Engineer: The target is a MarR family transcriptional regulator from a Bacillota bacterium, possibly just one domain of it, and the design is a 71-residue minibinder.

Target: MFGIRTIHEEVLSVNSHAKELVAEAELVLREIAGIIKRRGRDILIDYPVTPPQFSALLALRKLKNPTMTQLCEYLSLASSTVTDLVDRMERNEMVERIRDAEDRRIIRLKITKQGLKVVEAVVEQRRIYLTEVFEDIDGETLQDLLRLLTLLRGKMQQHQEKLKESETN

Starting design: SILDKLIEMIENNEVDEDTEEYFDDLVKELSKDELRELKVFVYEYYMGEDGKGKGYDEAQKRRVLSILFPF

Modelled complex:
């Protein structure tokens, strides 16, 4: 009785501490995500693309010359909406339609050199921001931060893959 | 519905610095189909032809578009 109850109390104490750490981590992550999101929004003000257009440019790089159908699925948008988005971006020389090398009936979407310049410029502004944020952090601490953030990203990506396997998302 | 609430907030210019986190939290509760529907609505509302749908508040426009089309 007493030994079992003592062990039970230790397990409950460990679980309570872990719950407190998870609650704190959720808050910190939510706040960091918010700060980064708002900064990206402010950076984009000075560039000739809207958030939907910039999101599409990033998708084109990630998916590597997707079809219209693949882009629609990735962006979670209706076909008519993505068509309008792509038409606007093509008029602004950010995207071009090309034919698939092996099946000319297939149309793929390619980021242009100008579109790539915009993506690279925005990414550079994000790096400048982070350089300013890290100004007073020594190199050893920054390396530790990167290691821990990399670990967290890996865990979250692994969990995301499990969710995809068990449902449509 | 949560989707109706989000659309109402957008149309009433109620997505500001104080409500942004609440708005974003509600977006995360949407189903995949509801999220797609909201993204389509918002795209047409802000990126469609000039007029009432464009909205008066450029700050709200930037907030909402950035939330729904993250980068």
């Amino acid at each position: 009785m007493f030994g079992i109850r003592t062990i039970h109390e230790e397990v409950l104490s460990v679980n309570s501490h872990a719950k407190e750490l998870v609650a704190e981590a959720e808050l910190v992550l939510r706040e960091i995500a918010g700060i980064i999101k708002r900064r990206g929004r402010d950076i984009l003000i000075d560039y000739p693309v809207t958030p939907p257009q910039f999101s599409a440019l990033l998708a084109l790089r990630k998916l590597k010359n997707p079809t219209m159908t693949q882009l629609c699925e990735y962006l979670s948008l209706a076909s008519s909406t993505v068509t309008d988005l792509v038409d606007r971006m093509e008029r602004n020389e950010m995207v071009e339609r090309i034919r698939d090398a092996e099946d000319r009936r297939i149309i793929r979407l390619k980021i242009t050199k100008q579109g790539l310049k915009v993506v690279e410029a925005v990414v550079e502004q994000r790096r400048i921001y982070l350089t300013e944020v890290f100004e007073d952090i020594d190199g050893e601490t920054l390396q530790d931060l990167l290691r821990l953030l990399t670990l967290l990203r890996g865990k979250m990506q692994q969990h995301q893959e499990k969710l995809k396997e068990s449902e449509t998302n | 519905s949560i989707l109706d609430k989000l659309i109402e907030m957008i149309e009433n210019n109620e997505v500001d610095e104080d409500t942004e986190e609440y708005f974003d939290d509600l977006v995360k509760e949407l189903s995949k189909d509801e999220l797609r529907e909201l993204k389509v609505f918002v795209y047409e509302y802000y990126m469609g032809e000039d007029g009432k749908g464009k909205g008066y508040d450029e700050a709200q426009k930037r907030r909402v578009l950035s939330i729904l089309f993250p980068f």

How does the design sit?

Analyst: Every structure and effect on binding here comes from computational prediction, not measurement. On the binder's helix 2, Glu20, Glu21 and Asp24 form salt bridges with the target's Arg41, Arg30 and Lys37. Helix 3 runs along the target's Leu75 to Leu77 stretch and reaches Asp84 and Arg88. Helix 4 and the tail loop cover the target's Arg41, Leu44, Pro51 and Pro52.

Engineer: What do p.Arg36Lys and p.Arg62Met do to the binder?

Analyst: Computed binding goes up, making this variant the running best. Lys36 on helix 3 keeps arginine's contacts with the target's Ser76 and Leu77. Met62 on helix 4 still touches the target's Arg41 and Ile45 and adds Pro51, though binder Phe71 loses its packing against Arg126. Removing a positive charge beside Arg41 plausibly helps, but the two mutations can't be separated.

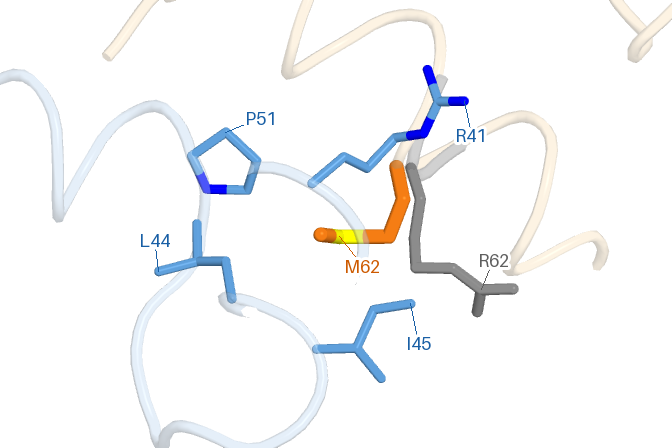
The binder's p.Arg62Met beside target Arg41, Leu44, Ile45 and Pro51, with the old side chain gray, the new one orange and target residues blue. The close-ups each come from a single predicted structure, whose polar contacts are dashed; the discussion ignores those that don't recur across predictions.

Engineer: How about p.Asp24Glu with p.Lys36Met?

Analyst: The prediction is essentially unchanged, so the running best stays. Glu24 preserves the salt bridge to the target's Lys37, and Met36 lies against Ser76 and Leu77 as lysine does. Position 36 apparently doesn't need a charge.

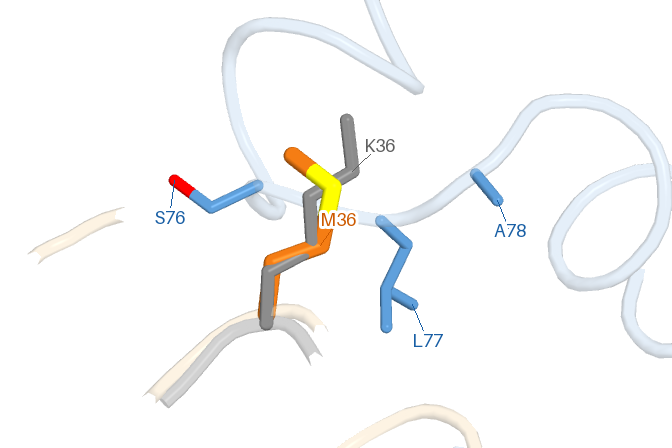
The binder's p.Lys36Met near target Ser76, Leu77 and Ala78.

Engineer: And p.Glu8Ser with p.Val40Asn?

Analyst: They are predicted to improve binding, and both carry forward. Position 8 on helix 1 has no lasting target contact either way. On helix 3, Val40 only grazes the target's Ala78 and Thr81, whereas Asn40 nestles against Leu77 and Ala78 and hydrogen-bonds to Thr81 and the Ala78 backbone. An amide satisfying those polar groups is the likelier cause, though it isn't tested alone. Binder Met62 meanwhile slips off Ile45.

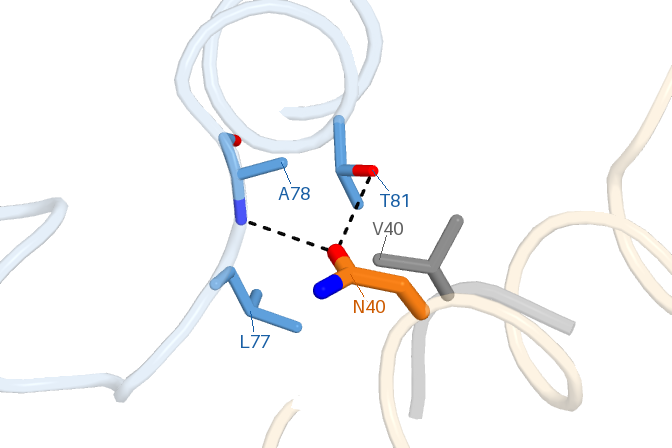
The binder's p.Val40Asn with target Leu77, Ala78 and Thr81.

Engineer: What happens with p.Glu20Asp and p.Asp24Ile?

Analyst: A large predicted loss, and neither is kept. The salt bridges to the target's Arg41 and Lys37 both vanish: aspartate is presumably too short at 20, and isoleucine has no charge to offer. A backbone hydrogen bond from binder Pro70 to target Ser55 also goes.

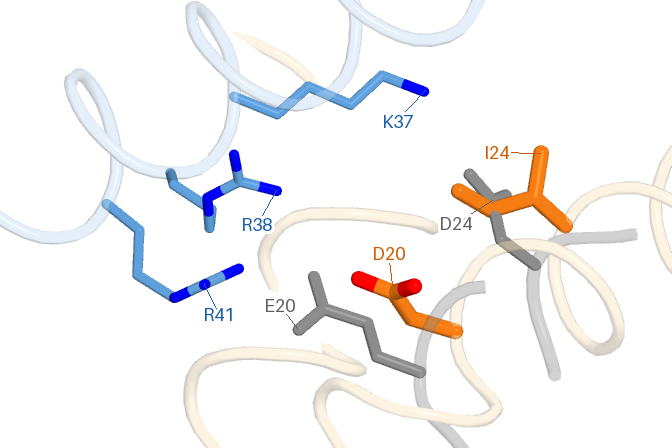
The binder's p.Glu20Asp and p.Asp24Ile facing target Lys37, Arg38 and Arg41.

Engineer: Take p.Glu21Asp with p.Met47Phe.

Analyst: The modelled interaction gets stronger, giving a new running best. Asp21 trades the salt bridge with the target's Arg30 for one with Arg38. Phe47 on helix 3 retains methionine's contact with Thr50 and its backbone hydrogen bond to Arg88, and also reaches Pro52. Aromatic rings often sit well against proline, but either mutation could be responsible.

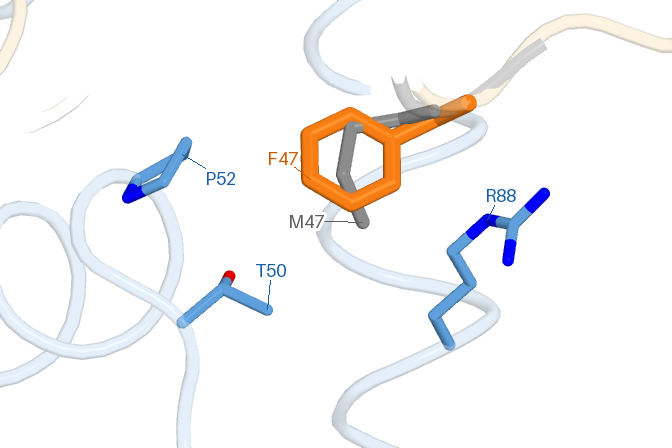
The binder's p.Met47Phe with target Thr50, Pro52 and Arg88.

Engineer: What of p.Leu65Phe, p.Phe69Leu and p.Pro70Thr together?

Analyst: That is a far poorer predicted binder, with no reliable placement on the target, so it is dropped. In the running best, Leu65 and Phe69 cover the target's Pro51 and Pro52, Phe69 also meets Leu77, and the Pro70 backbone bonds to Ser55. Reshaping that cover while freeing the tail from proline's constraint may spoil the fit.

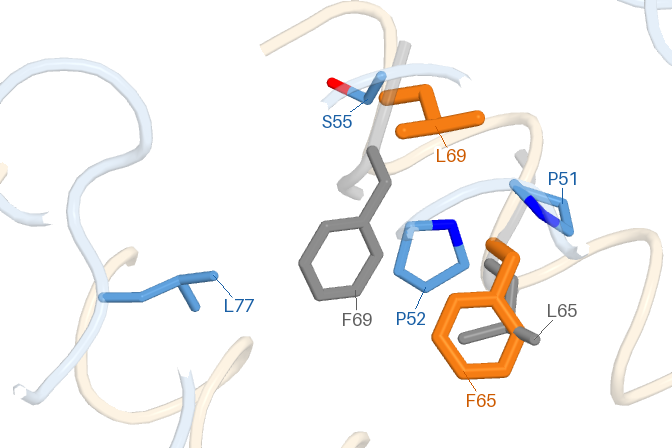
The binder's p.Phe69Leu and p.Leu65Phe, laid onto the earlier design's pose, with target Pro51, Pro52, Ser55 and Leu77.

Engineer: How do p.Glu20Lys and p.Tyr43Trp fare?

Analyst: Computed binding drops sharply, and the complex becomes too uncertain to read new contacts. Lys20 would put a positive charge where glutamate meets the target's Arg38 and Arg41. Tyr43, on helix 3, fits among the target's Pro52, Thr81, Asp84 and Leu85, hydrogen-bonding to Asp84 and the Leu85 backbone. Tryptophan is bulkier and lacks the hydroxyl, so both mutations are suspect.

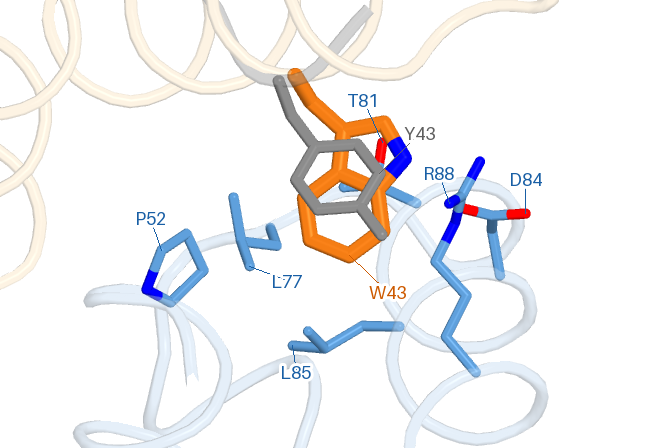
The binder's p.Tyr43Trp, laid onto the earlier design's pose, with target Pro52, Leu77, Thr81, Asp84, Leu85 and Arg88.

Engineer: And p.Asp21Gln, p.Arg63Gln and p.Phe71Ser?

Analyst: They are predicted to impair binding severely, leaving no trustworthy binding mode. Gln63 would remove a like charge near the target's Arg41, but Gln21 cannot form the Arg38 salt bridge. The terminal Phe71 normally rests among the target's Gly40, Leu44, Pro51 and Phe54, and serine would probably leave that largely nonpolar pocket empty.

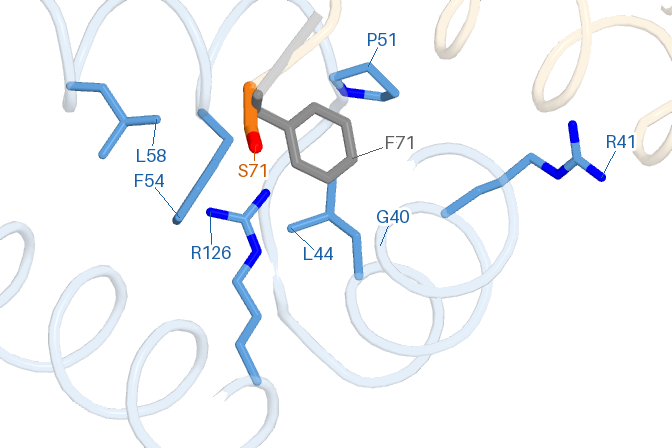
The binder's p.Phe71Ser, laid onto the earlier design's pose, with target Gly40, Arg41, Leu44, Pro51, Phe54, Leu58 and Arg126.

Engineer: What about p.Met62Phe with p.Phe71Tyr?

Analyst: Computed binding holds about level, and the running best stands. Phe62 adds the target's Leu44 and Ile45 to methionine's contacts. Tyr71 keeps the pocket and the backbone hydrogen bond to Arg126 while also touching Arg41, but binder Phe69 loses Pro51. Both rings seem tolerated, and the extra contacts bring no net advantage.

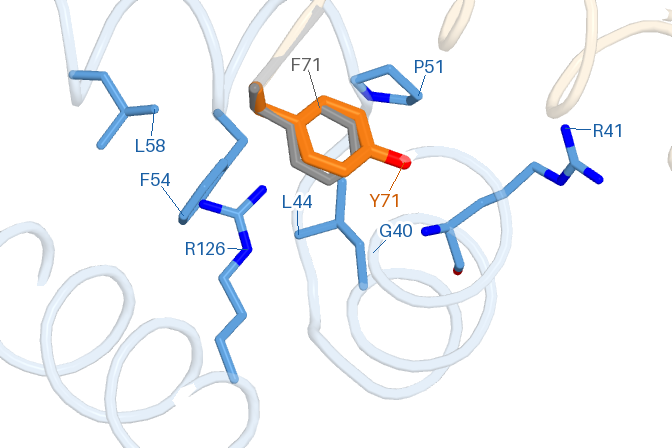
The binder's p.Phe71Tyr with target Gly40, Arg41, Leu44, Pro51, Phe54, Leu58 and Arg126.

Engineer: Consider p.Asp25Glu with p.Tyr43Leu.

Analyst: The modelled interaction gets much weaker. Position 25 gives up only a glancing contact with the target's Arg30. Leu43 touches Pro52, Leu77 and Thr81 but loses Asp84 and Leu85, hydrogen bonds included. Elsewhere, binder Lys39 and Pro70 lose their hydrogen bonds to Leu75 and Ser55, and Asn40 its packing against Ala78. Tyrosine's reach and hydroxyl may help seat the wider interface.

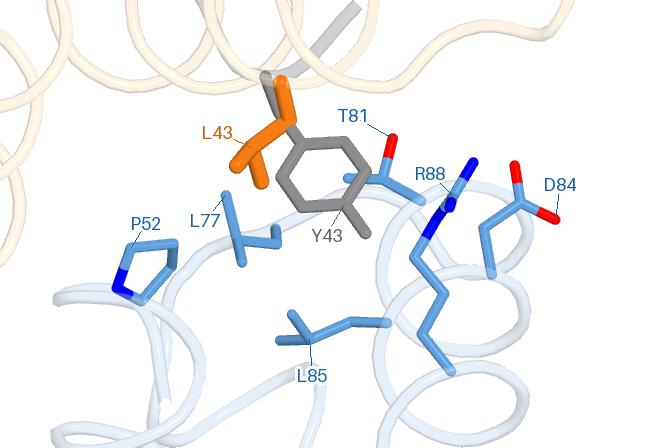
The binder's p.Tyr43Leu with target Pro52, Leu77, Thr81, Asp84, Leu85 and Arg88.

Engineer: What comes of p.Asp24Lys and p.Lys36Arg?

Analyst: Computed binding goes down, so the variant is set aside. Lys24 replaces the salt bridge to the target's Lys37 with a positive charge near Arg38, a likely repulsion. Arg36 keeps Ser76 but loses Leu77. Binder Met62 picks up Leu44 and Ile45, evidently without compensating.

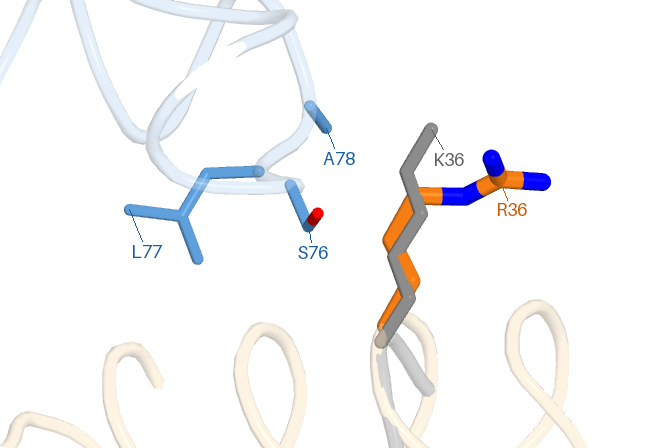
The binder's p.Lys36Arg near target Ser76, Leu77 and Ala78.

Engineer: And p.Asp25Glu with p.Lys32Gln?

Analyst: There is no real predicted change, and neither is adopted. Glu25 brushes the target's Arg30 as aspartate does, and position 32 makes no consistent contact. Since Glu25 seems harmless here, Leu43 is the probable cause of the predicted loss when those two are paired.

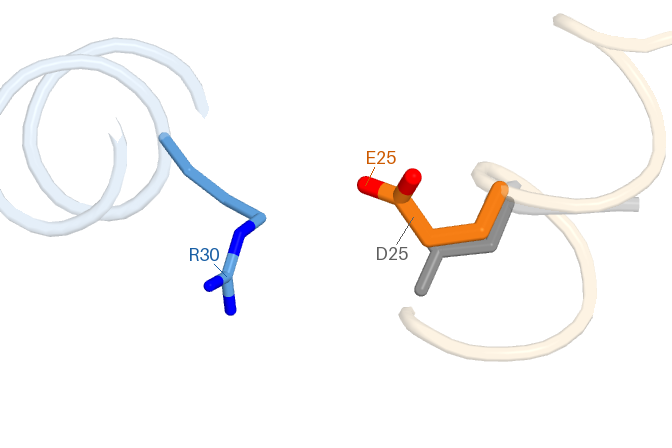
The binder's p.Asp25Glu near target Arg30.

Engineer: How does the design respond to p.Lys39Gln and p.Phe69Tyr?

Analyst: With a steep predicted loss, and no dependable arrangement of the complex. In the running best, Lys39 hydrogen-bonds to the target's Leu75 backbone and lies along Leu77, while Phe69 sits among Pro51, Pro52 and Leu77. Glutamine may fall short of that backbone, or tyrosine may bury a hydroxyl in nonpolar surroundings.

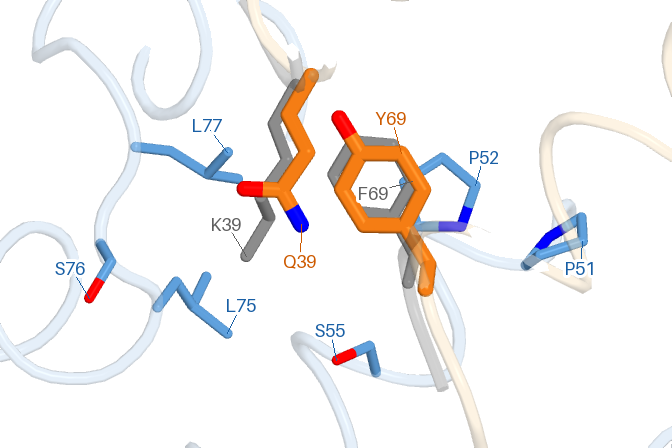
The binder's p.Phe69Tyr and p.Lys39Gln with target Pro51, Pro52, Ser55, Leu75, Ser76 and Leu77.

Engineer: What about p.Asp24Asn, p.Lys36Leu and p.Met62Leu?

Analyst: They make a much poorer predicted binder. Neutral Asn24 only skims the target's Lys37, and Leu36 loses Leu77. Leu62 keeps Arg41 and Pro51 and adds Ile45, and binder Phe71 gains Arg41. The missing salt bridge fits the other results at 24, although position 36 may share the blame.

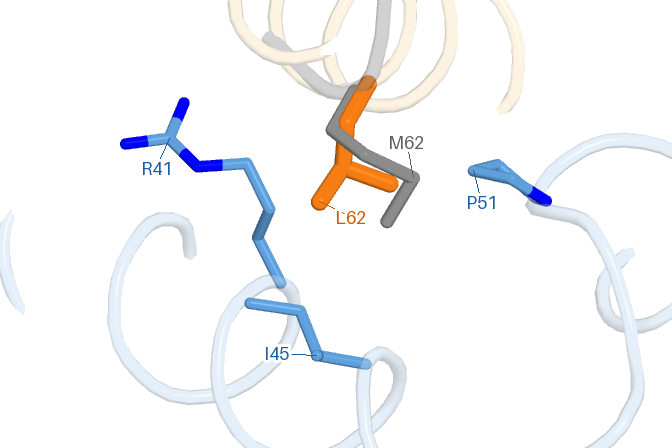
The binder's p.Met62Leu with target Arg41, Ile45 and Pro51.

Engineer: And p.Asp21Ala with p.Met62Gln?

Analyst: Computed binding falls a long way. Ala21 forfeits the salt bridge to the target's Arg38. Gln62 stays against Arg41 but leaves Pro51, perhaps because an amide suits that nonpolar spot badly. Binder Pro70 also loses its hydrogen bond to Ser55.

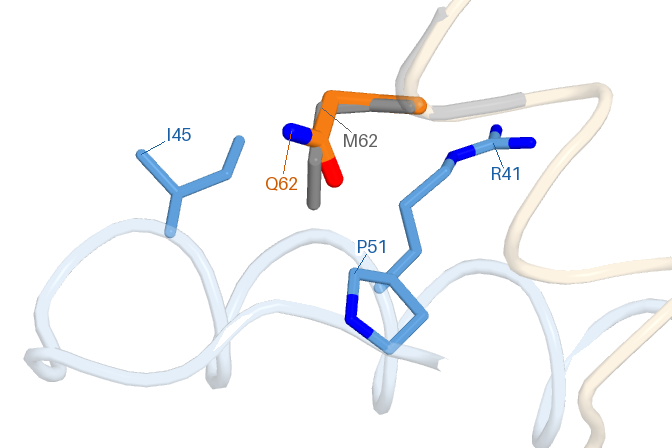
The binder's p.Met62Gln with target Arg41, Ile45 and Pro51.

Engineer: What do p.Glu20Asp and p.Tyr43Asn give?

Analyst: A heavy predicted loss, with the binder's position unresolved. Both side chains get shorter. Asp20 presumably falls short of the target's Arg41, as it does earlier, and Asn43 is probably too small to span from Pro52 to Asp84 and Leu85.

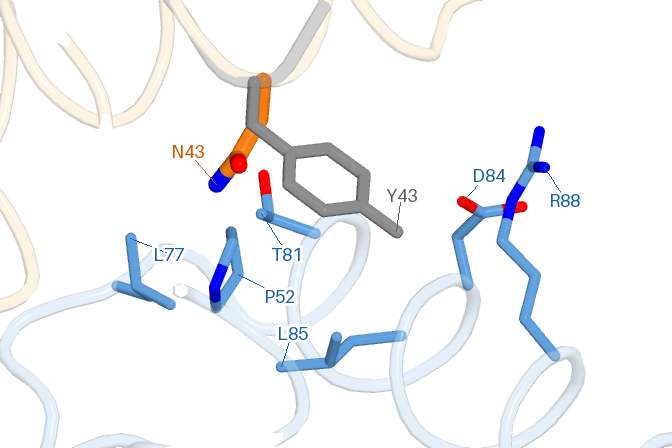
The binder's p.Tyr43Asn, laid onto the earlier design's pose, with target Pro52, Leu77, Thr81, Asp84, Leu85 and Arg88.

Engineer: How about p.Val42Ala, p.Gly53Lys and p.Arg63Ile?

Analyst: The modelled interaction gets stronger, and this becomes the running best. Neither position 42 on helix 3 nor 53 in a loop engages the target. On helix 4, Arg63 holds a like charge near the target's Arg41, whereas Ile63 simply leans against it. Relieved repulsion is a reasonable inference, though the other two mutations could act through the binder's fold.

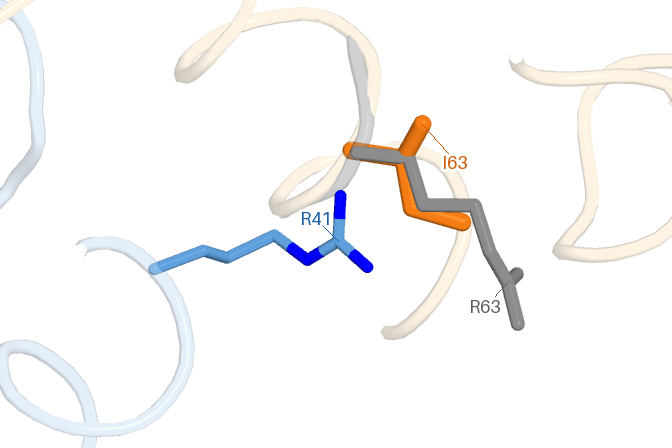
The binder's p.Arg63Ile beside target Arg41.

Engineer: And p.Glu20Ile with p.Leu65Tyr?

Analyst: They are predicted to impair binding greatly. Ile20 loses the target's Arg38 and the salt bridge to Arg41, which binder Glu17 takes up without rescuing the result. Tyr65 touches Pro51 and Pro52 as leucine does, but binder Phe47 loses its backbone hydrogen bond to Arg88, so the larger ring may be shifting its neighbours.

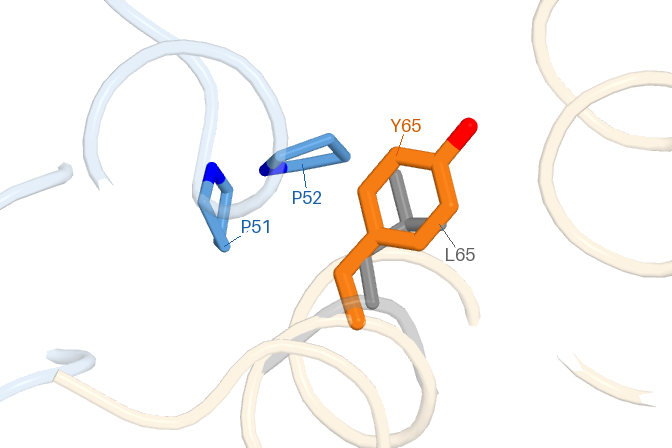
The binder's p.Leu65Tyr with target Pro51 and Pro52.

Engineer: What happens with p.Asn40Met and p.Met62Gln?

Analyst: Computed binding goes down, and the running best remains. Met40 touches the target's Ala78 but gives up Leu77 and the hydrogen bonds to Ala78 and Thr81. Gln62 keeps only Arg41, losing Leu44 and Pro51. Each seems mismatched: a nonpolar side chain facing polar partners, and a polar one facing nonpolar partners.

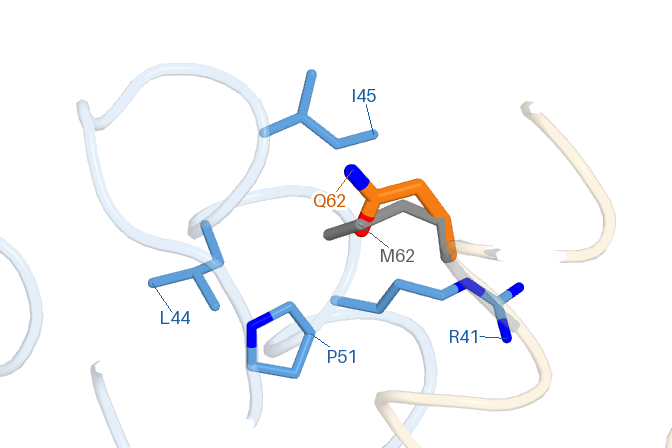
The binder's p.Met62Gln with target Arg41, Leu44, Ile45 and Pro51.

Engineer: Which design comes out best overall?

Analyst: The one carrying p.Glu8Ser, p.Glu21Asp, p.Arg36Lys, p.Val40Asn, p.Val42Ala, p.Met47Phe, p.Gly53Lys, p.Arg62Met and p.Arg63Ile. It is a far better predicted binder than the start, and its interface is modelled with confidence.

Final design: SILDKLISMIENNEVDEDTEDYFDDLVKELSKDELKELKNFAYEYYFGEDGKKKGYDEAQKMIVLSILFPF

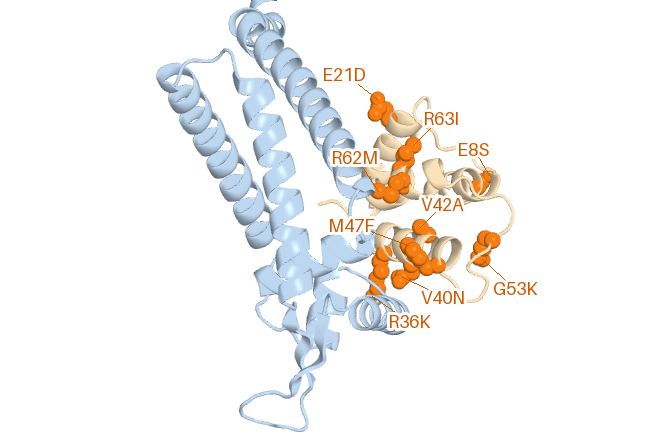
The whole final complex, with the target pale blue, the binder pale orange and side chains that differ from the start as orange spheres.

Engineer: So what does this target want from a binder?

Analyst: Bearing in mind that the mutations come in groups, the predictions favor acids facing the target's Lys37, Arg38 and Arg41: glutamate at binder position 20, aspartate at 21, and either at 24. Along helix 3 they favor lysine or methionine at 36, Lys39 and Asn40 for hydrogen bonds to the target's loop and Thr81, Tyr43 reaching Asp84 and Leu85, and Phe47 against Thr50 and Pro52.

Around the target's Arg41, Leu44, Pro51 and Pro52, they favor a largely nonpolar surface: methionine or phenylalanine at binder position 62, Ile63, Leu65, Phe69, and phenylalanine or tyrosine at 71. They argue against positive charges near the target's basic patch, neutralizing those acids, shortening Glu20, replacing Tyr43, putting glutamine at 62, enlarging Leu65, or shrinking the tail's aromatic side chains.